The target is a DUF4878 domain-containing protein from a Poribacteria bacterium, possibly a single domain of it.

Target sequence: MNMKSRYLLLLTLLVFACSNRNSPRAVSEDFIYNYYQRADQAAALLLSHGLAAQKLEDEIVRVSEVREPGQQFDEVPNMTYQPLGTEEDEAHVLFNYQLTIKISDTTTHTRKVVIQTEQINGRWKVVNFDEY

Starting nanobody, numbered sequentially rather than by an antibody scheme: QVKLEESGGGSVQAGGSLRLSCAASGHTFGWYDMGWFRQVPGKEREGVARIERASSGTWYADSVRDRFTISQDNAKNTVYLQMNSLKLEDTAIYYCTLFYRVGSILLDDDNVWGQGTQVTVSS

This is the structural model for those sequences.
């Protein structure tokens, strides 16, 4: 394997490693996708632990009174996000995001969210989330 | 384009009852809250009642608590306001409104409004 092929192989391995979804940022982005963009509490719950999981379980119970089992939304608001900053300590990585929510061609809202992640048994999980 | 259509307004004697309806039609996303505001001419609109579609959770203004009941029929995208023990001061234009919800976020700063329905309470 020549020098150029070794760099190409390393680049391809790095690309595959970057698609690994077991990282604090990947888990926080997957949470935004499932919970905020898709309104899928069950999929968001799979990413969650602790207080975040409790909030989602409570929400699922509340919505089951008016929602048919297996009901999916055909359409959700267009929503994008951008990072606002990251805070770390020994146990947690917190991600701040700005959400941009487009209801119509002329109506757009912005909101800020914080997503707290922690490693639980080798897997990164969302342990809390709030909007501010 | 969501449209809200109110109905059920009218005239009633004090102590009587009315039931307002508001049907949402057109392009609706996922979850939303619906509710009622009212406006007396020359005054600001005031909130009356709200219901979260996702949970049937309710909120009421103190002035109508125990007299008004908000409810929903999600199959028809319709909310109802049952108004009992009506008082002269309940006379107003009642507006239906809709607030979009994204996850736990309520978009209450740019809501959809109906055209309003008159409620008149006489002695």
């Amino acid at each position: 394997m020549n020098m150029k092929s070794r760099y190409l192989l390393l680049l391809t391995l790095l690309v595959f490693a970057c698609s690994n979804r077991n990282s604090p940022r990947a888990v926080s982005e997957d949470f935004i996708y499932n919970y905020y963009q898709r309104a899928d509490q069950a999929a968001a719950l799979l990413l969650s632990h602790g207080l975040a999981a409790q909030k989602l379980e409570d929400e699922i119970v509340r919505v089951s009174e008016v929602r048919e089992p297996g009901q999916q939304f055909d359409e959700v608001p267009n929503m994008t996000y951008q990072p606002l900053g990251t805070e770390e300590d020994e146990a947690h990585v917190l991600f701040n995001y700005q959400l941009t929510i487009k209801i119509s061609d002329t109506t757009t809202h912005t909101r800020k969210v914080v997503i707290q992640t922690e490693q639980i048994n080798g897997r990164w999980k969302v342990v809390n989330f709030d909007e501010y | 384009q969501v449209k809200l259509e109110e109905s059920g307004g009218g005239s009633v004697q004090a102590g009587g009852s009315l039931r307002l309806s508001c049907a949402a039609s057109g392009h609706t996303f996922g979850w939303y809250d619906m509710g009622w505001f009212r406006q007396v001419p020359g005054k600001e609109r005031e909130g009356v009642a709200r219901i979260e579609r996702a949970s049937s959770g309710t909120w009421y203004a103190d002035s109508v608590r125990d007299r008004f009941t908000i409810s929903q029929d999600n199959a028809k995208n319709t909310v109802y306001l049952q108004m009992n023990s009506l008082k002269l001061e309940d006379t107003a234009i009642y507006y239906c409104t809709l607030f979009y919800r994204v996850g736990s976020i309520l978009l209450d700063d740019d809501n959809v409004w109906g055209q309003g329905t008159q409620v008149t309470v006489s002695s």

All structures and binding outcomes here are computational estimates, and none has been measured.

The first mutant is L107→P, in CDR3 of the binder. The leucine lies against target residues I101, I103, H109 and R111. The swap is predicted to impair binding severely, and the starting design remains the reference. No reliable pose emerges, perhaps because proline both shortens the nonpolar side chain and constrains the loop.

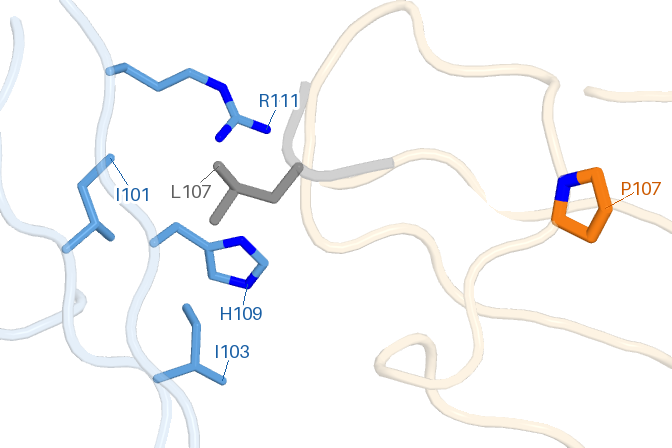
L107→P is laid onto the earlier pose beside target I101, I103, H109 and R111, with the old side chain gray, the new one orange and target residues blue. In every panel, a dashed line is a polar contact in that particular model; the text goes by what most predictions agree on, which may be fewer bonds.

S55→M changes a CDR2 serine that rests on target R62. It is predicted to improve binding and becomes the reference. Methionine reaches E59, R62 and V63 on a target helix, while binder A54 gains contact with target F73. A long, flexible side chain probably suits the valine and the hydrocarbon stems of the two charged residues.

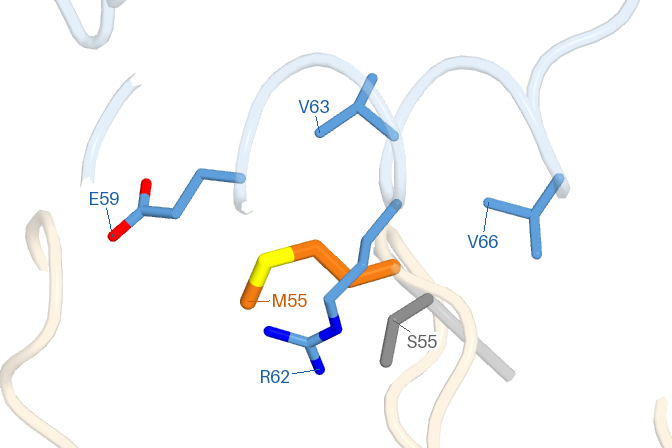
S55→M is shown with target E59, R62, V63 and V66.

G103→E replaces a CDR3 glycine that just brushes target Y35 and Y36. A large loss of binding is predicted, with no dependable pose. There may be little room beside the tyrosines, or the loop may need a backbone shape that glycine adopts most easily.

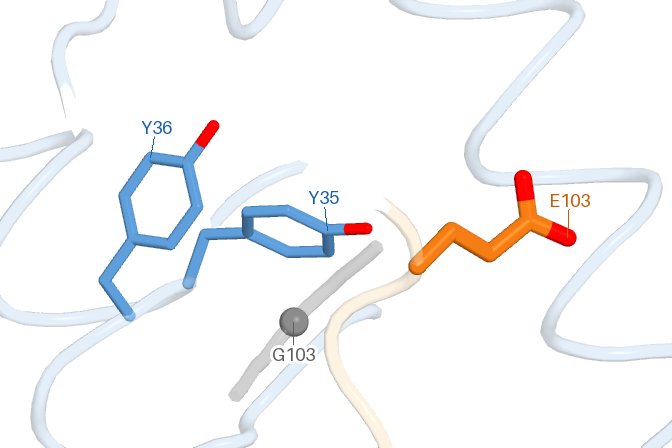
G103→E is laid onto the earlier pose near target Y35 and Y36.

R101→V alters a CDR3 arginine that has no lasting contact with the target. The swap is predicted to impair binding. Valine makes no steady contact either, but the salt bridge from binder E52 to target R62 disappears, as does the packing of binder A54 on target F73. The effect seems indirect, possibly through the way the loops are held.

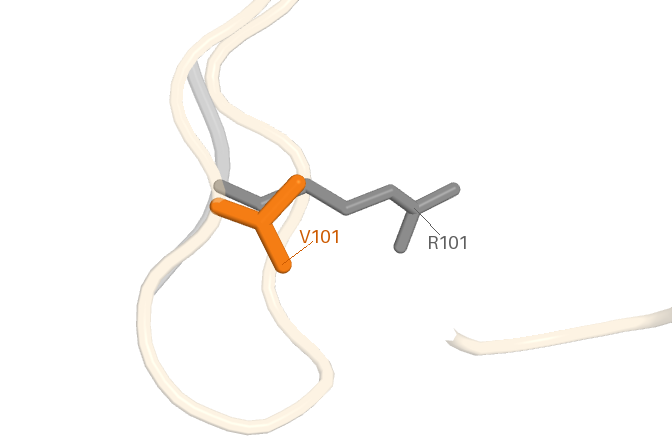
R101→V is shown, with no target residue near enough to draw.

The next mutant combines F29→L + Y100→I + S104→D. In CDR1, F29 sits against target E75, V76, P77 and I103. In CDR3, Y100 also touches target I103, and S104 hydrogen-bonds to target Y35 and E131. Together the swaps are predicted to impair binding greatly, and the binder has no trustworthy placement. Losing two aromatic rings and putting an acid near E131 could each contribute, but their effects cannot be separated.

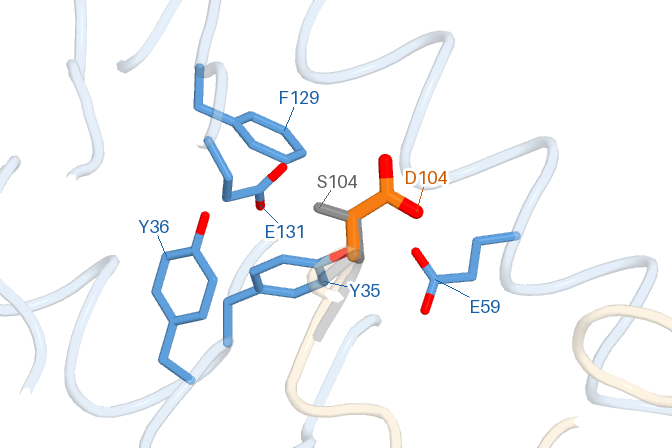
S104→D is shown with target Y35, Y36, E59, F129 and E131.

F29→Y adds a hydroxyl to the ring that covers target E75, V76, P77 and I103. Predicted binding is essentially unchanged, so the reference keeps phenylalanine. Tyrosine touches the same residues, although binder H27 loses its hydrogen bond to target E75. The shared ring appears to do the work.

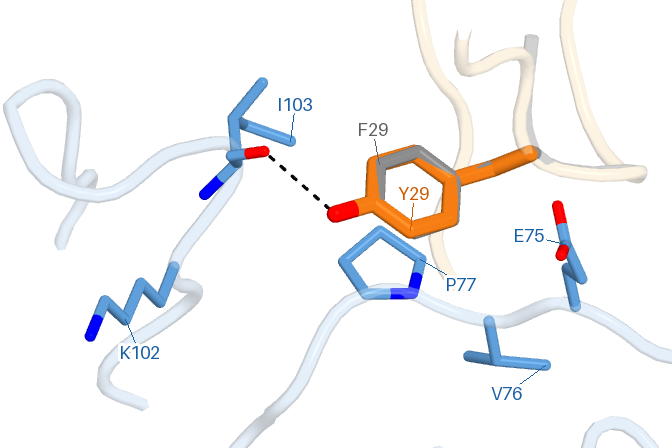
F29→Y is shown with target E75, V76, P77, K102 and I103.

L107→T puts a small polar residue in place of the leucine lying on target I101, I103, H109 and R111. This is predicted to impair binding sharply, and the pose is uncertain. Threonine lacks proline's ring, so the two results together suggest that leucine's nonpolar reach matters.

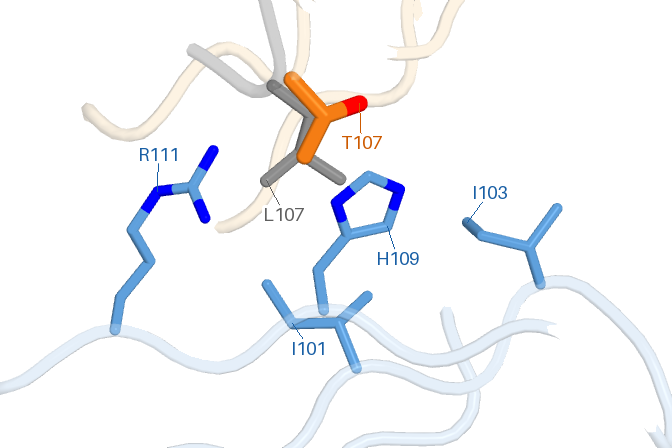
L107→T is shown with target I101, I103, H109 and R111.

S56→H changes a CDR2 serine that hydrogen-bonds to target R62 through its backbone and also bonds to target E65. The mutant is predicted to impair binding substantially. Histidine only grazes these residues, and the E52 salt bridge and some packing by binder A54 and M55 are lost. The ring may be too bulky to sit so near the helix.

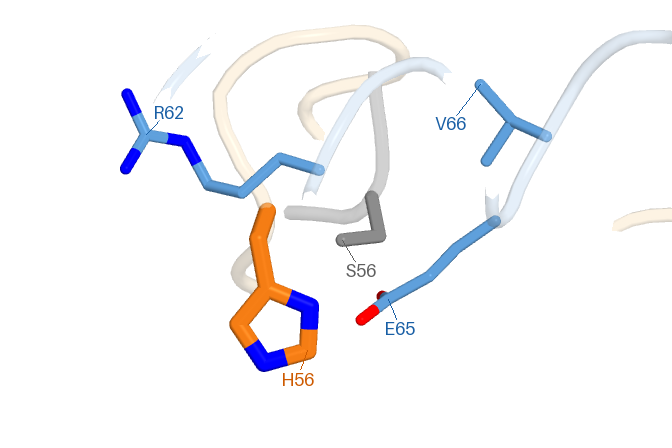
S56→H is shown with target R62, E65 and V66.

R53→S + A54→L + Y100→P alters two loops. Binder R53 skims target V66, A54 touches target F73, and Y100 rests on target I103. The combination is predicted to impair binding heavily and yields no credible pose. Proline could distort CDR3, but no single swap can be blamed.

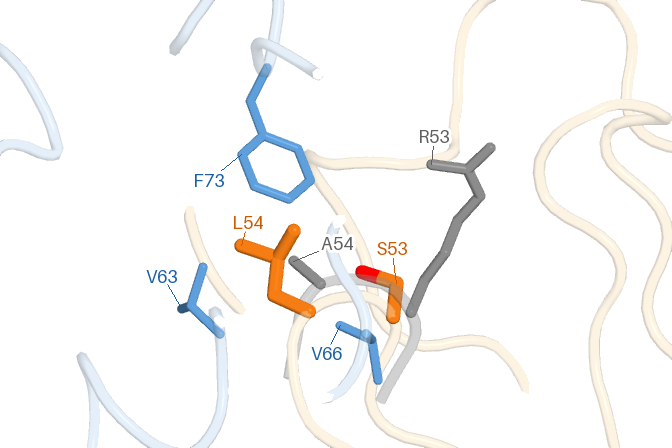
A54→L and R53→S are laid onto the earlier pose near target V63, V66 and F73.

W31→V + A54→F + M55→Y moves aromatic bulk from CDR1 to CDR2. In the reference, W31 contacts target A39, Q41, V63 and F73, A54 touches F73, and M55 lies along E59, R62 and V63. Binding is predicted to stay about the same, and the swaps are not kept. Valine retains only F73, but the new phenylalanine packs on target R67 and F73, while the tyrosine touches V63 and hydrogen-bonds to Q41. The added rings may compensate for the missing tryptophan.

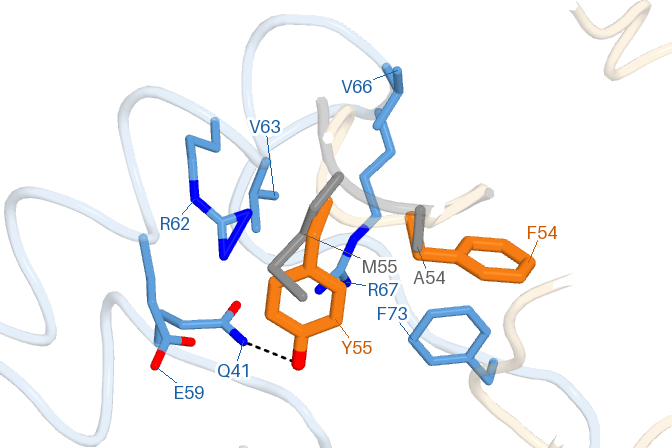
M55→Y and A54→F are shown with target Q41, E59, R62, V63, V66, R67 and F73.

S56→T adds a methyl group to the serine bonded to target R62 and E65. It is predicted to impair binding. Threonine still touches R62 but loses the hydrogen bonds, and the binder's E52 salt bridge goes too. As with histidine, extra bulk seems to displace the loop.

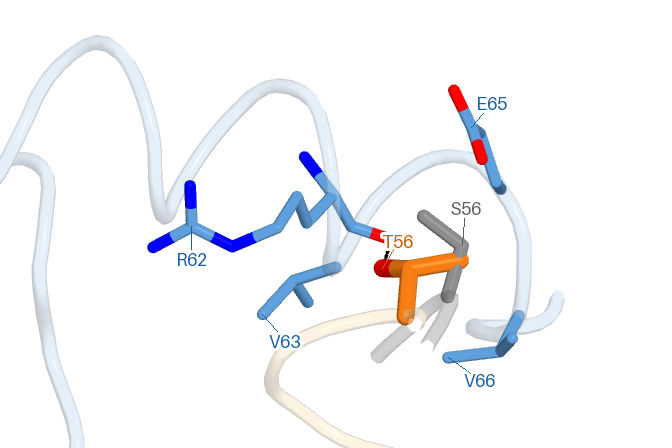
S56→T is shown with target R62, V63, E65 and V66.

S56→G removes that serine's side chain, including the hydroxyl that bonds to target E65. The swap is predicted to improve binding, and it joins M55 in the reference. Glycine makes only a glancing contact with target V66, while binder R53 now packs on target F73. These contacts do not readily explain the gain. The trend from histidine through threonine and serine to glycine suggests that small size or backbone freedom matters more here than hydrogen bonding.

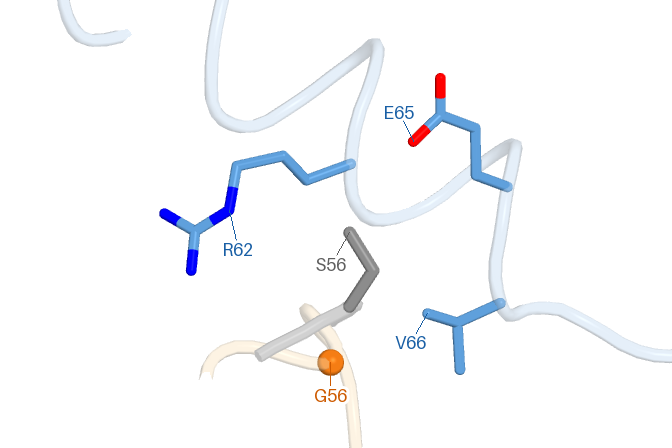
S56→G is shown with target R62, E65 and V66.

A54→D introduces a charge where the binder's alanine touches target F73. The prediction is impaired binding. Aspartate forms a salt bridge with target R67, but its contact with F73 is gone, and binder W31 loses a hydrogen bond to the F73 backbone. An exposed ion pair may be poor compensation for nonpolar contact with the ring.

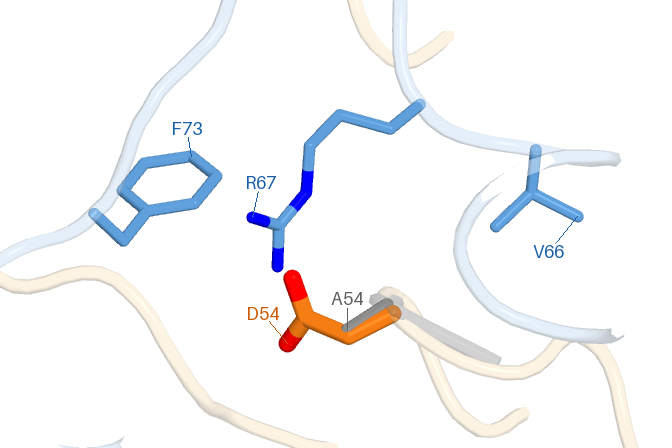
A54→D is shown with target V66, R67 and F73.

G30→S + R53→I + S104→I changes all three binding loops. Binder G30 makes a backbone hydrogen bond with target E75, R53 packs on target F73, and S104 bonds through its backbone to target Y35. This mutant is predicted to improve binding, and all three swaps enter the reference. S30 keeps the backbone bond, adds another bond to the E75 backbone and packs on F73 and E75. I53 has only slight contact with target V66. I104 retains the bond to Y35 and spreads over target Y35, F129, D130 and E131. The added contacts at binder positions 30 and 104 are plausible sources of the gain, though neither swap is tested alone.

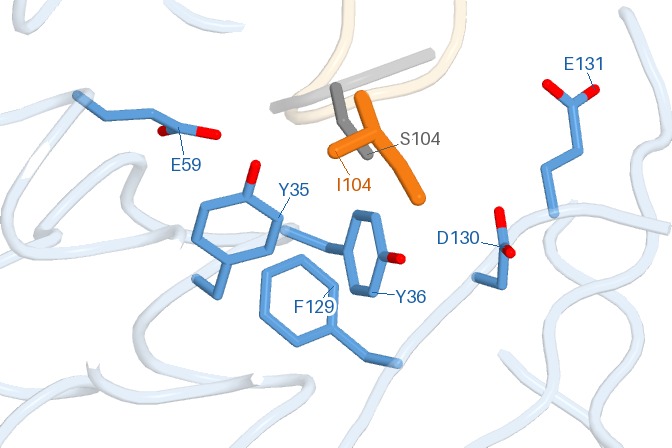
S104→I is shown with target Y35, Y36, E59, F129, D130 and E131.

L107→Y places an aromatic ring where leucine meets target I101, I103, H109 and R111. It is predicted to impair binding drastically, leaving no reliable pose. With proline and threonine also faring badly, this site seems to require leucine's particular size and shape.

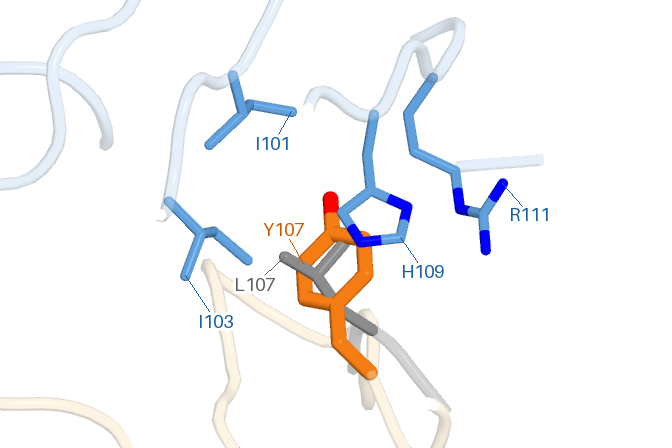
L107→Y is shown with target I101, I103, H109 and R111.

F29→G + Y100→K + D109→F replaces the ring on target E75, V76, P77 and I103, the second ring on I103, and an aspartate that forms a salt bridge with target R111. The set is predicted to impair binding markedly. Glycine hardly reaches E75, lysine finds no steady partner, and phenylalanine touches target H109 without the salt bridge. Binder S30 also loses its hold on E75. Any of these losses could contribute.

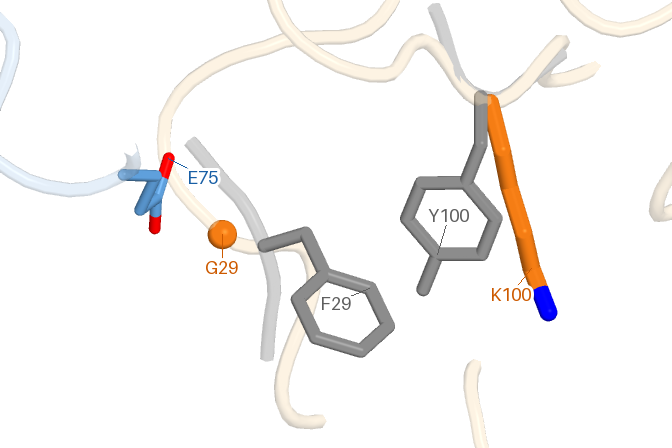
F29→G and Y100→K are shown near target E75, with the old binder laid onto the new pose.

I104→Y enlarges the binder residue that covers target Y35, F129, D130 and E131. The swap is predicted to impair binding. Tyrosine keeps the backbone bond to Y35 and contact with F129, and it reaches target K55, but it no longer packs on Y35, D130 or E131. The compact isoleucine probably fits this surface more closely.

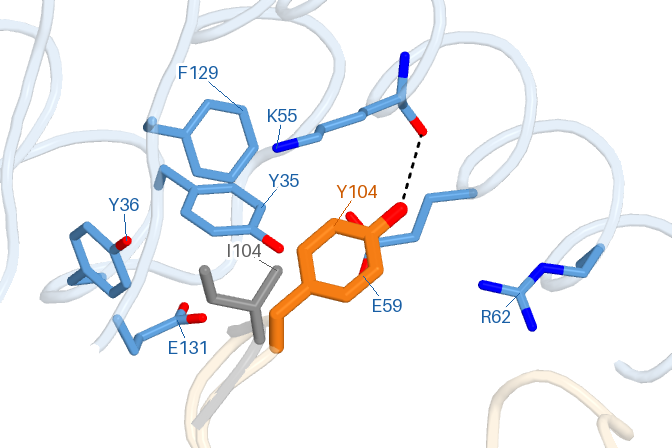
I104→Y is shown with target Y35, Y36, K55, E59, R62, F129 and E131.

F29→S exchanges the ring on target E75, V76, P77 and I103 for a small polar group. On its own, this swap is predicted to impair binding severely. Serine makes no lasting contact, and neighboring S30 loses its bonds to target E75 and its packing on F73. Since tyrosine is tolerated, an aromatic ring here likely both covers the target and positions CDR1.

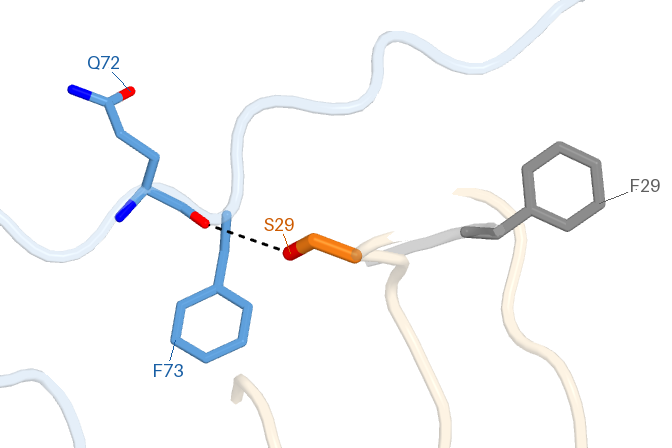
F29→S is shown near target Q72 and F73, with the old binder laid onto the new pose.

The best design overall carries G30→S + R53→I + S55→M + S56→G + S104→I. It is predicted to bind far better than the starting nanobody, and its interface is modelled with confidence.

Final sequence: QVKLEESGGGSVQAGGSLRLSCAASGHTFSWYDMGWFRQVPGKEREGVARIEIAMGGTWYADSVRDRFTISQDNAKNTVYLQMNSLKLEDTAIYYCTLFYRVGIILLDDDNVWGQGTQVTVSS

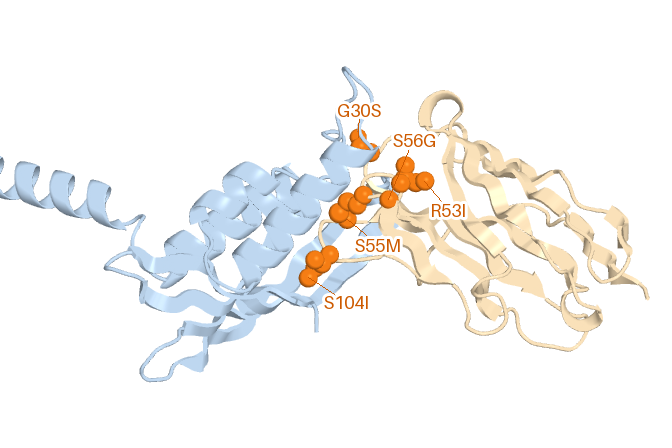
The final complex is shown with the target pale blue, the binder pale orange and the side chains that differ from the start as orange spheres.

Against this target, the predictions favor closely fitted nonpolar side chains supported by backbone hydrogen bonds. CDR1 needs an aromatic ring at position 29, over target E75, V76, P77 and I103, and the best design adds S30 bonded to the E75 backbone and keeps W31 against F73. In CDR2, methionine at 55 suits the target helix at E59 and R62, with glycine at 56 and an uncharged residue at 54. CDR3 does best with leucine at 107 on target I101, I103, H109 and R111, and with isoleucine rather than tyrosine at 104, beside target Y35 and F129. Binder Y100, V102, I105 and the salt bridge from D109 to target R111 complete the modelled interface, though none is tested by a single swap.

The predictions argue against a small residue at binder position 29, aspartate at 54, added bulk at 56, glutamate at 103, and proline, threonine or tyrosine at 107. They also favor keeping binder R101, even though it makes no steady contact with the target.